The target is the ribosomal silencing factor RsfS from a Deltaproteobacteria bacterium.

Target sequence: MAEILGRLADDKKALDILVMNLEGLTDIADYFVIVSGTGERHVRTIADGVREGMKEKEVRPAATEGYDEGRWVILDFQSVIVHIFLASLRELYDLESLWIEARKYRIKKENENIEVGNE

Starting minibinder: MLKLLKRLLKALKKKKKKYTLKFSKKEKEYLKKAAEIFKEEYPELVDESVEEAISKVLDSDGGDGDDVEVTLTLFQLIILAAFIQAAYVIYLSQ

Here is the predicted structure of the unmutated complex.
């Protein structure tokens, strides 16, 4: 699921798509998918693309937060939580460091997963 | 400060609909100061969801400045932990 969600975000030109594996660290989710948008409208467009793509698979988020502001949108797909940030807000809060032990993978165009910053 | 962050991360070990946490007078004062610094240094980056999570802590009143119990959603707790981490980093860079 995490890779599908990351790919849906990429289809809407999301930047810096990162997957965090939280298994064994917390029960709140199996993965975080963290992406960046260039502006509030772009963040909302990414969120729309993710929700619409998952709706075609008959999956809806259990909760949505922050959509109207478009600065930090959270989509809770239960096993995966998607975080869609304004790039500057992502840098400020550094959500990725809250679970520094988590394995991290970057999603690239053409679908090679590259482990990032977890050594 | 790091003790507060570690307490929030420990609470985040289990998924719940609601989290009830205690915040001391000192922890509330830290959050208030951190929020003021964020508004001064990063006014365009203050998010409504972030302000709402902080306000749940700051607006809860024990009546005399003692510890308060605050009920947070999962997202409010994640947001608060990220804010505290960011504030700690910014405070150290001052």
């Amino acid at each position: 699921m995490a890779e599908i969600l990351g790919r849906l975000a990429d289809d809407k030109k999301a930047l810096d798509i990162l997957v965090m594996n939280l298994e064994g660290l917390t029960d709140i989710a199996d993965y975080f998918v963290i992406v960046s948008g260039t502006g509030e409208r772009h963040v909302r467009t990414i969120a729309d693309g993710v929700r619409e793509g998952m709706k075609e698979k008959e999956v809806r988020p259990a909760a949505t937060e922050g959509y109207d502001e478009g600065r930090w949108v959270i989509l809770d797909f239960q096993s995966v939580i998607v975080h869609i940030f304004l790039a500057s807000l992502r840098e400020l809060y550094d959500l990725e460091s809250l679970w520094i032990e988590a394995r991290k993978y970057r999603i690239k165009k053409e679908n090679e997963n590259i482990e990032v910053g977890n050594e | 400060m790091l003790k507060l962050l570690k307490r929030l991360l420990k609470a985040l070990k289990k998924k719940k609909k609601k989290y009830t946490l205690k915040f001391s007078k000192k922890e509330k004062e830290y959050l208030k100061k951190a929020a003021e610094i964020f508004k001064e240094e990063y006014p365009e980056l203050v998010d409504e969801s972030v302000e709402e999570a902080i306000s749940k802590v700051l607006d809860s009143d024990g009546g005399d400045g003692d510890d308060v119990e605050v009920t947070l959603t999962l997202f409010q707790l994640i947001i608060l932990a990220a804010f505290i981490q960011a504030a700690y980093v910014i405070y150290l860079s001052q």

All structures and outcomes here were computed rather than measured, with each effect judged by comparing predicted interfaces.

## Mutant 1

K15R scored about level with the starting design, which remained the current lead. In a binder loop, Lys15 lay against the target's Ile28 and formed a salt bridge with its Asp76. Arginine preserved both and added a hydrogen bond to the Ile28 backbone, so either long, positive side chain appeared to suit the site.

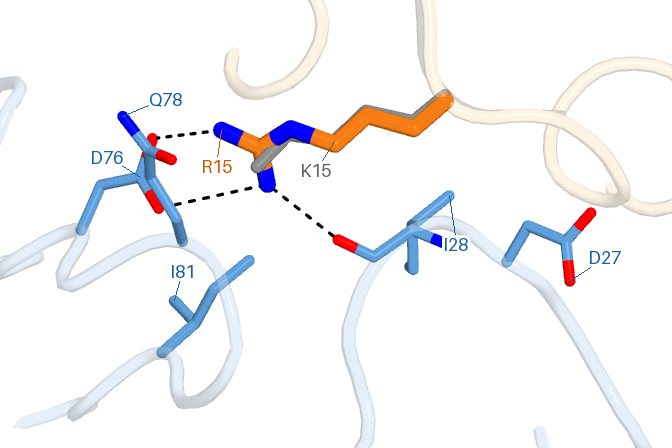
K15R near the target's Ile28 and Asp76, with the old side chain gray, the new one orange and target residues blue. These views use one predicted model apiece and draw its polar contacts as dashes; the discussion ignores those that don't recur across predictions.

## Mutant 2

K13L, L45M and D47P together came out ahead in the prediction and became the current lead. In the binder loop before helix 3, Pro47 removed a negative charge near the target's Glu69 and rested against its Arg71 and Leu89. Met45 kept leucine's contacts with target Ser88 and Leu92, reached Leu89, and made a backbone hydrogen bond to Tyr93. Leu13, in helix 1, retained the backbone bond to target Asp27. Less repulsion and a closer loop fit were plausible causes, though no replacement was tested alone.

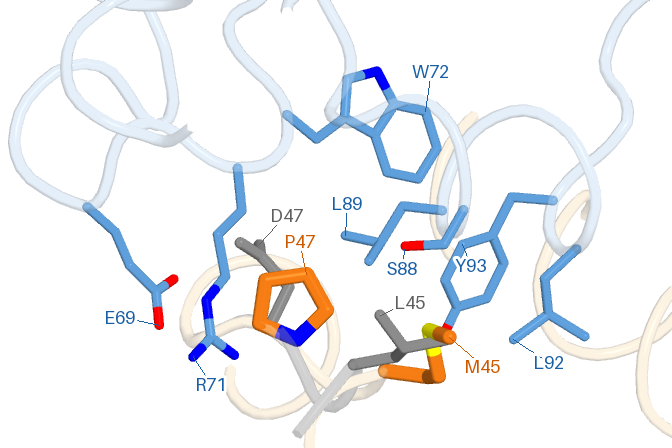
L45M and D47P beside the target's Glu69, Arg71, Leu89, Leu92 and Tyr93.

## Mutant 3

P47T, E48D and E52D left the ranking essentially unchanged and were not kept. Thr47 still met the target's Arg71 but lost Leu89, suggesting that proline was not essential. In binder helix 3, Asp48 remained an acid beside target Glu69, while the shorter Asp52 withdrew from target Glu65. Any relief of repulsion brought no net benefit.

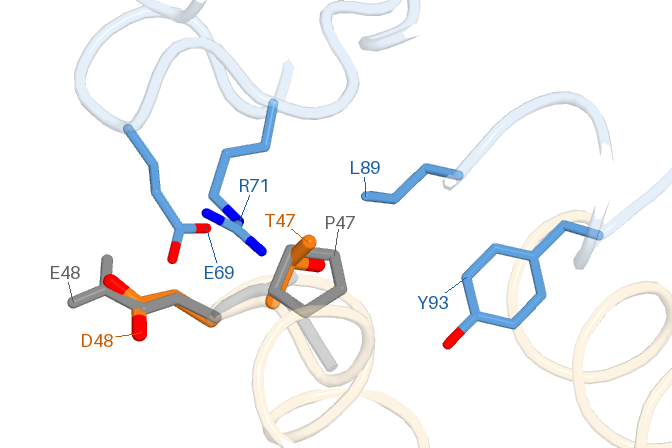
P47T and E48D with the target's Glu69, Arg71 and Leu89.

## Mutant 4

With I79L, F83L and A86M, all in binder helix 4, the mutant scored far below the current lead. Leu79 held the target's Trp72 but lost its Ile74. Leu83 only grazed target Tyr93, where phenylalanine had rested, and Met86 lost that tyrosine while keeping target Leu92. All three replacements were hydrophobic, so this patch probably depended on side-chain shape as well.

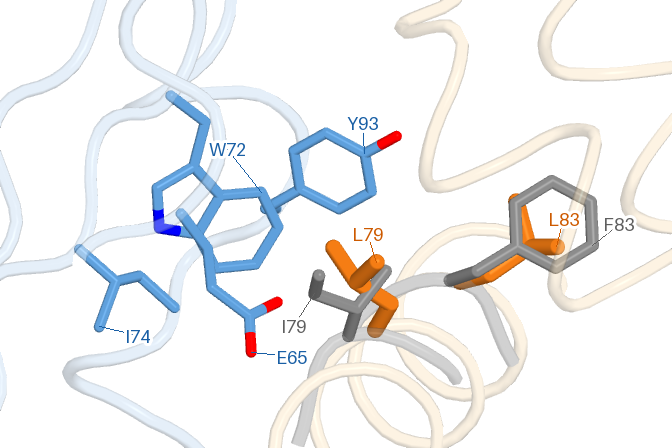
I79L and F83L facing the target's Trp72, Ile74 and Tyr93.

## Mutant 5

L13K, K28R and I90R ranked alongside the current lead, which stayed. The binder's residue 13 bonded to the target's Asp27 through its backbone with either side chain, hinting that K13L had mattered little earlier. Binder residue 28 remained clear of the target, and residue 90 only brushed the target's Leu92.

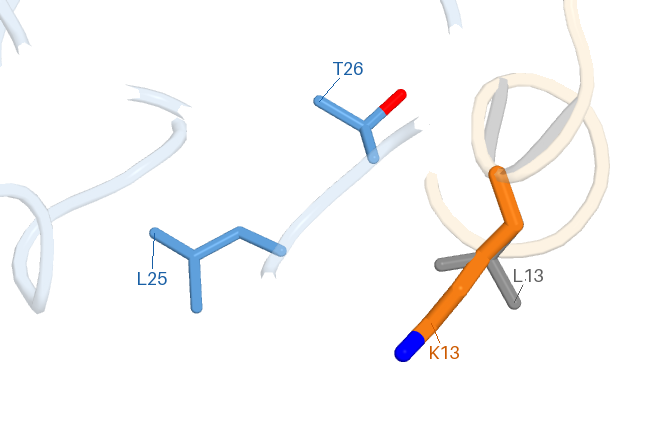
L13K near the target's Leu25 and Thr26.

## Mutant 6

The combination of V46A, L74F and A82E came out far behind in the prediction. In binder helix 4, Ala82 had sat against the target's Tyr93. Glutamate extended among target Trp72, Leu95 and Leu98 and bonded to the Asp94 backbone, but burying a charge in such oily surroundings probably cost more than these contacts returned. Phe74 added target Ile81 to the existing Ile28 contact, and its bulk may also have hurt. Binder residue 46 stayed marginal.

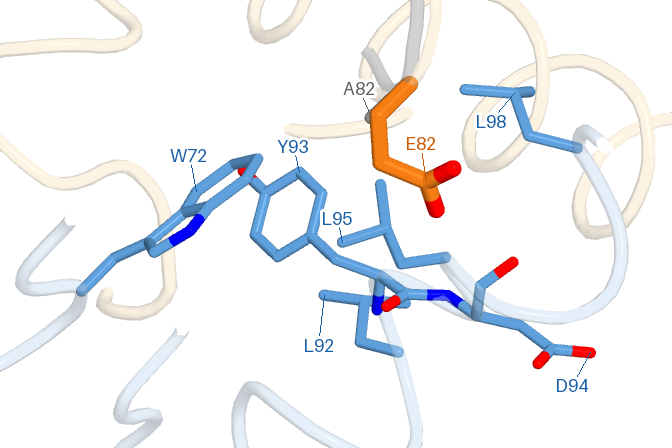
A82E among the target's Trp72, Tyr93, Asp94, Leu95 and Leu98.

## Mutant 7

L9M, I78L and A81K ranked lower than the current lead. In binder helix 1, Met9 traded the target's Leu98 for Trp99. In helix 4, Leu78 settled against target Phe32, and Lys81 scarcely reached Leu98. Elsewhere, binder Leu12 lost its hold on target Ile28 and Trp99, and binder Lys15 lost its salt bridge to Asp76. These indirect losses may have explained the drop.

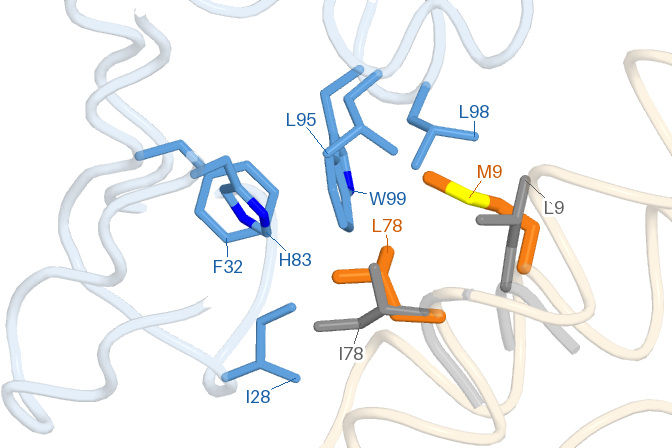
I78L and L9M near the target's Phe32, Leu98 and Trp99.

## Mutant 8

A mutant carrying Y19F, E44S and A81Q also scored below the current lead. Phe19, in a binder strand, gave up a faint contact with the target's Ile28. The loop residue Ser44 kept the backbone bond to target Arg71, and Gln81 leaned on target Leu98. These changes explained little directly, but binder Lys14 and Lys15 lost their respective salt bridges to target Asp27 and Asp76, a possible cause.

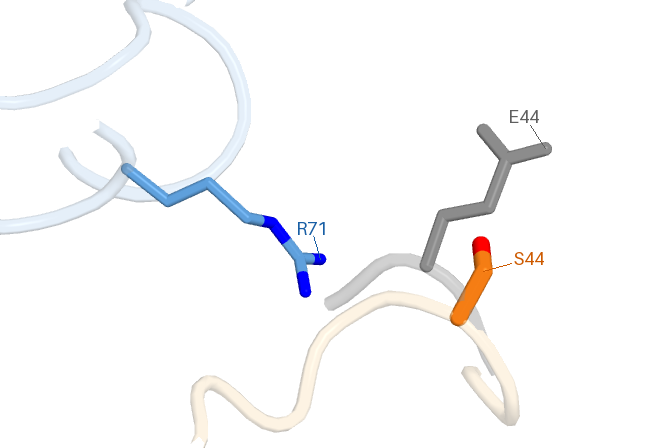
E44S beside the target's Arg71.

## Mutant 9

L13E, V50Y and A82K together ranked far lower. Lys82 made hydrogen bonds to the target's Tyr93, Asp94 and Ser97, yet placed a charge beside its Leu95 and Leu98. Since either charge at binder position 82 had accompanied a large drop, crowding or burial seemed likelier than a problem of sign. In helix 3, Tyr50 also lost valine's contact with target Trp72, while Glu13 kept the backbone bond to target Asp27.

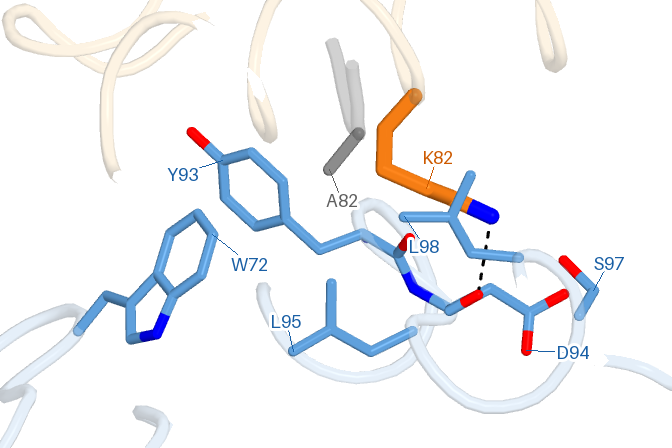
A82K among the target's Tyr93, Asp94, Leu95, Ser97 and Leu98.

## Mutant 10

E48K, D66G and Q85N made no clear difference, and the current lead stood. Lys48 removed the repulsion with the target's Glu69 and kept the backbone bond to it, but formed no salt bridge. Binder loop residue 66 lay away from the target. In helix 4, Asn85 exchanged glutamine's bonds to the backbone of target Asp94 and Leu98 for one to Ser97.

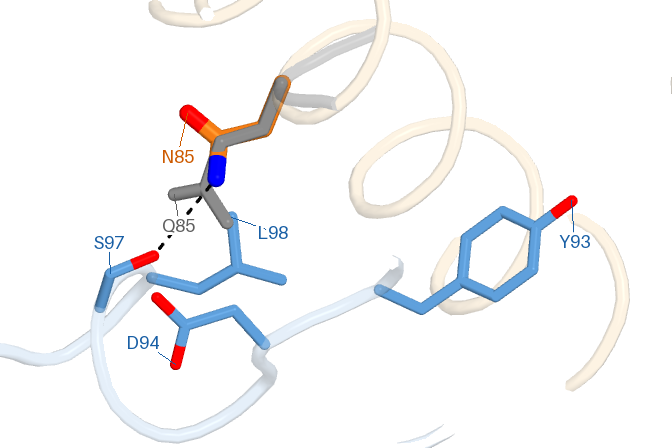
Q85N beside the target's Asp94, Ser97 and Leu98.

## Mutant 11

On its own, Q85N scored on a par with the current lead and was not adopted. The shorter amide again bonded to the target's Ser97 and stayed against its Leu98. Binder position 85 apparently accepted either arrangement of hydrogen bonds.

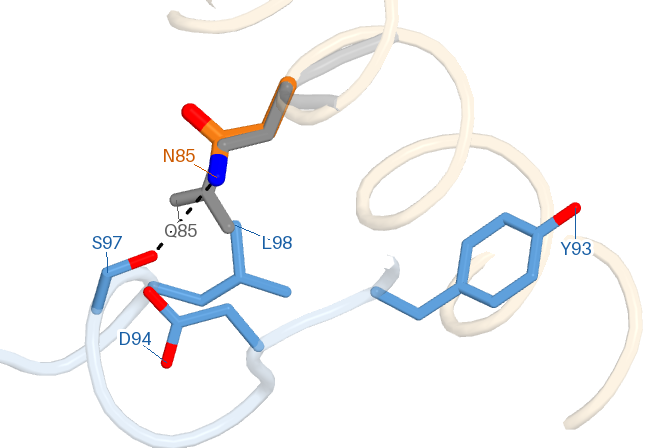
Q85N alone, with the target's Asp94, Ser97 and Leu98.

## Mutant 12

L9M, K15R and L92I scored above the current lead, and all three were carried forward. This time Met9 spanned both Leu98 and Trp99 of the target, where leucine had reached only Leu98. Arg15 kept the salt bridge to target Asp76 and moved its hydrogen bond from the backbone of Gln78 to that of Ile28. The binder's Ile92, in helix 4, made no lasting contact. Wider hydrophobic coverage may have helped, but credit was uncertain: K15R had been neutral alone, and L9M had appeared in a lower-ranked mutant.

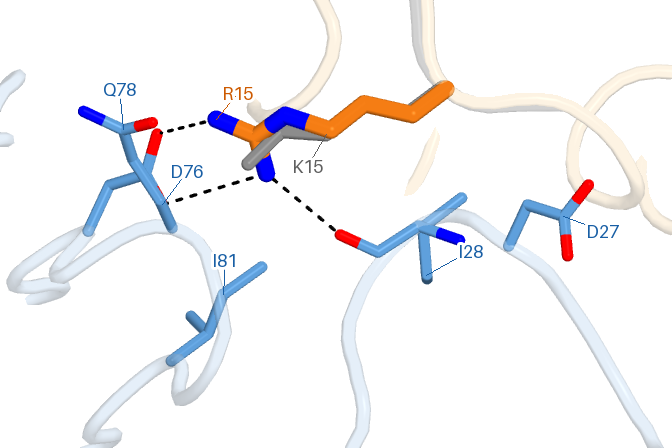
K15R with the target's Ile28, Asp76 and Gln78.

## Mutant 13

L12Q, E48S and A86R came out behind in the prediction. In binder helix 1, Gln12 kept the backbone bond to the target's Thr26 and the contact with Trp99, but lost Ile28. Ser48 gained a hydrogen bond to target Glu69, and Arg86 gained one to the backbone of target Leu92. These additions may not have compensated for putting a polar group between hydrophobic residues at position 12.

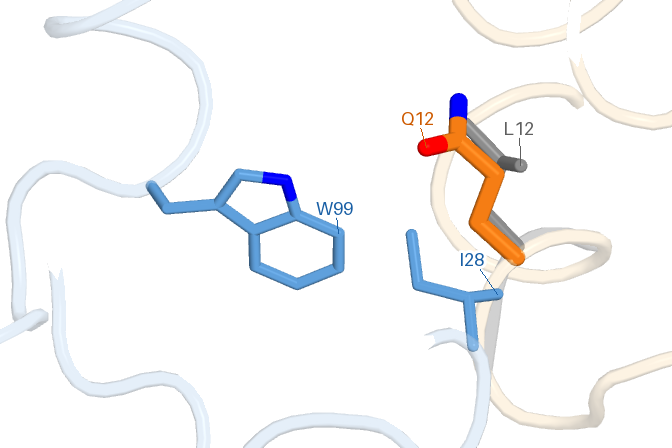
L12Q between the target's Ile28 and Trp99.

## Mutant 14

The single replacement M45Q ranked higher and became the current lead. Glutamine kept the contacts with the target's Leu89 and Leu92 and the backbone bond to its Tyr93, but left Ser88. Nearby, binder Tyr42 came to rest on target Leu92 and binder Pro47 on Tyr93, while binder Ala86 lost Leu92. With no new bond from the amide, the gain may have come from the loop settling differently.

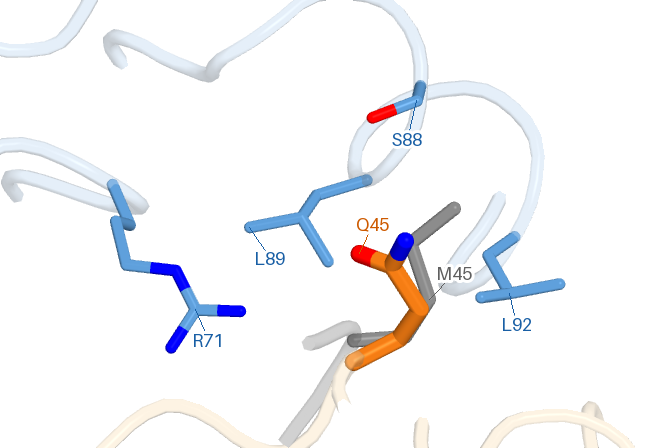
M45Q near the target's Ser88, Leu89 and Leu92.

## Mutant 15

L2S, K56M and D61P scored much the same as the current lead and were left out. These binder positions, in helix 1, helix 3 and a loop, had no persistent contact with the target before or after, which fitted the lack of effect.

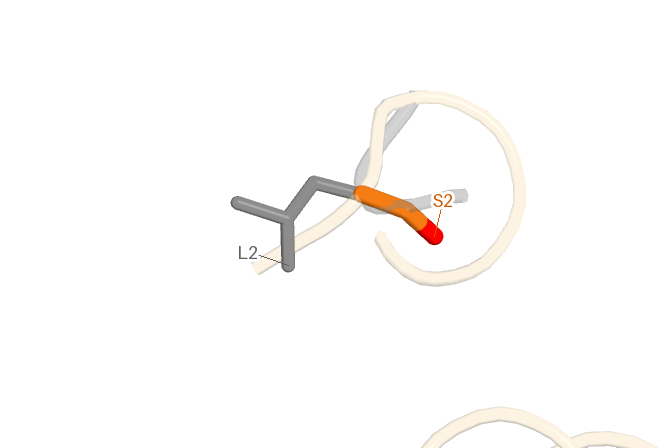
L2S, with no target residue close enough to be drawn.

## Mutant 16

E52D, L74D and F83P ranked far lower, and the prediction could not place the binder reliably, so new contacts were unknown. Asp74 put a charge where leucine had met the target's Ile28. Pro83 removed the ring that had met target Tyr93 and could have distorted binder helix 4. Both were likelier causes than E52D, which had appeared in a neutral mutant.

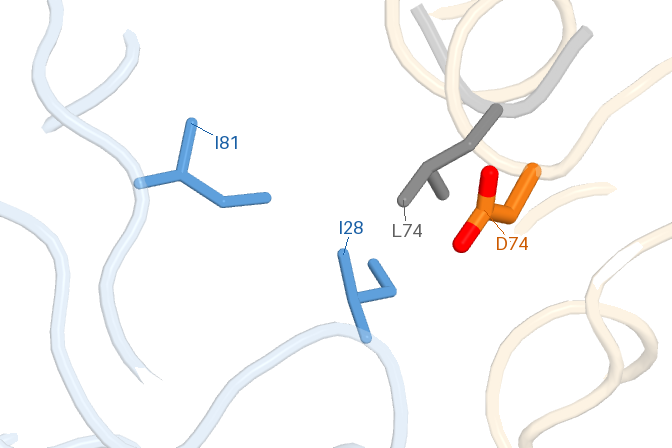
L74D near the target's Ile28 and Ile81.

## Mutant 17

With E44P, V50I and A82G, the design came out far behind the current lead. Pro44 retained the backbone bond to the target's Arg71, and Ile50 still met its Trp72 and Tyr93. Gly82, however, only skimmed Tyr93. Losing alanine's methyl group could have loosened the fit and destabilized binder helix 4, although the other replacements could not be excluded.

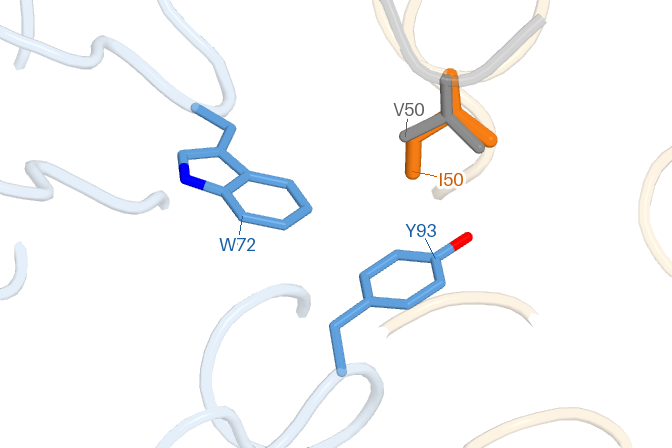
V50I against the target's Trp72 and Tyr93.

## Mutant 18

L12E, L74Y and F83Y scored far below the current lead. Glu12 kept leucine's contacts but set a charge between the target's Ile28 and Trp99. Tyr74 left Ile28 for a hydrogen bond to target Asp76, and Tyr83 stayed against target Tyr93. Each made a hydrophobic binder position more polar, probably a poor trade here.

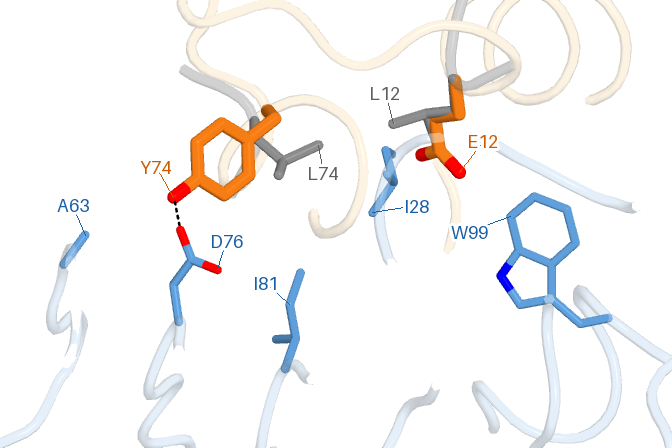
L12E and L74Y with the target's Ile28, Asp76 and Trp99.

## The final design

Mutant 14 was the best overall, ranking far higher than the start with a confidently predicted interface. Relative to the start, it carried L9M, K13L, K15R, L45Q, D47P and L92I.

Final sequence: MLKLLKRLMKALLKRKKKYTLKFSKKEKEYLKKAAEIFKEEYPEQVPESVEEAISKVLDSDGGDGDDVEVTLTLFQLIILAAFIQAAYVIYISQ

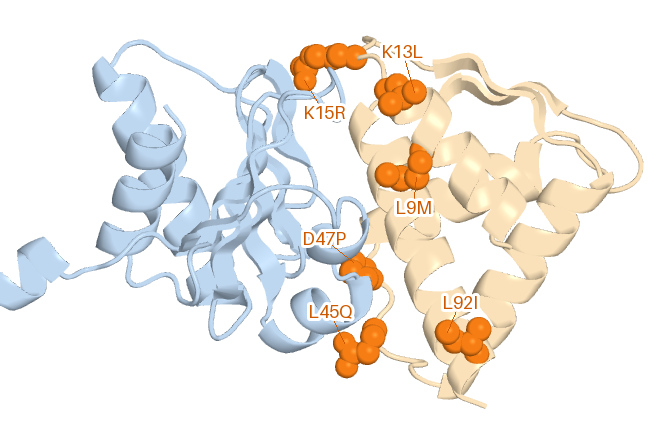
The final complex, with the target pale blue, the binder pale orange and side chains that differ from the start as orange spheres.

## What the predictions favored

The predictions favored a closely fitted hydrophobic face on binder helix 4: Leu74 against the target's Ile28, Ile79 against its Trp72 and Ile74, and Ala82 and Phe83 against its Tyr93. Binder Phe75, never varied, covered target Ala63 to Glu65, Ile74 and Asp76, while binder Val50 met Trp72 and Tyr93. Every mutant altering binder position 74, 82 or 83 fell far behind, though always with other replacements present.

At the binder's N-terminal end, the favored pattern was hydrophobic Met9 and Leu12 around the target's Leu98, Trp99 and Ile28, with lysine or arginine at position 15 to pair with target Asp76. In the loop before helix 3, Gln45 was preferred to methionine, and an uncharged residue 47 suited the neighborhood of target Glu69. Binder positions 13 and 48 tolerated varied side chains, and position 85 took either amide.

The changes to avoid, on these predictions, were charge or glycine at binder position 82, polar groups at 12, aromatic or charged residues at 74, and loss of Phe83. Extra hydrogen bonds did not rescue mutants that disturbed these hydrophobic contacts.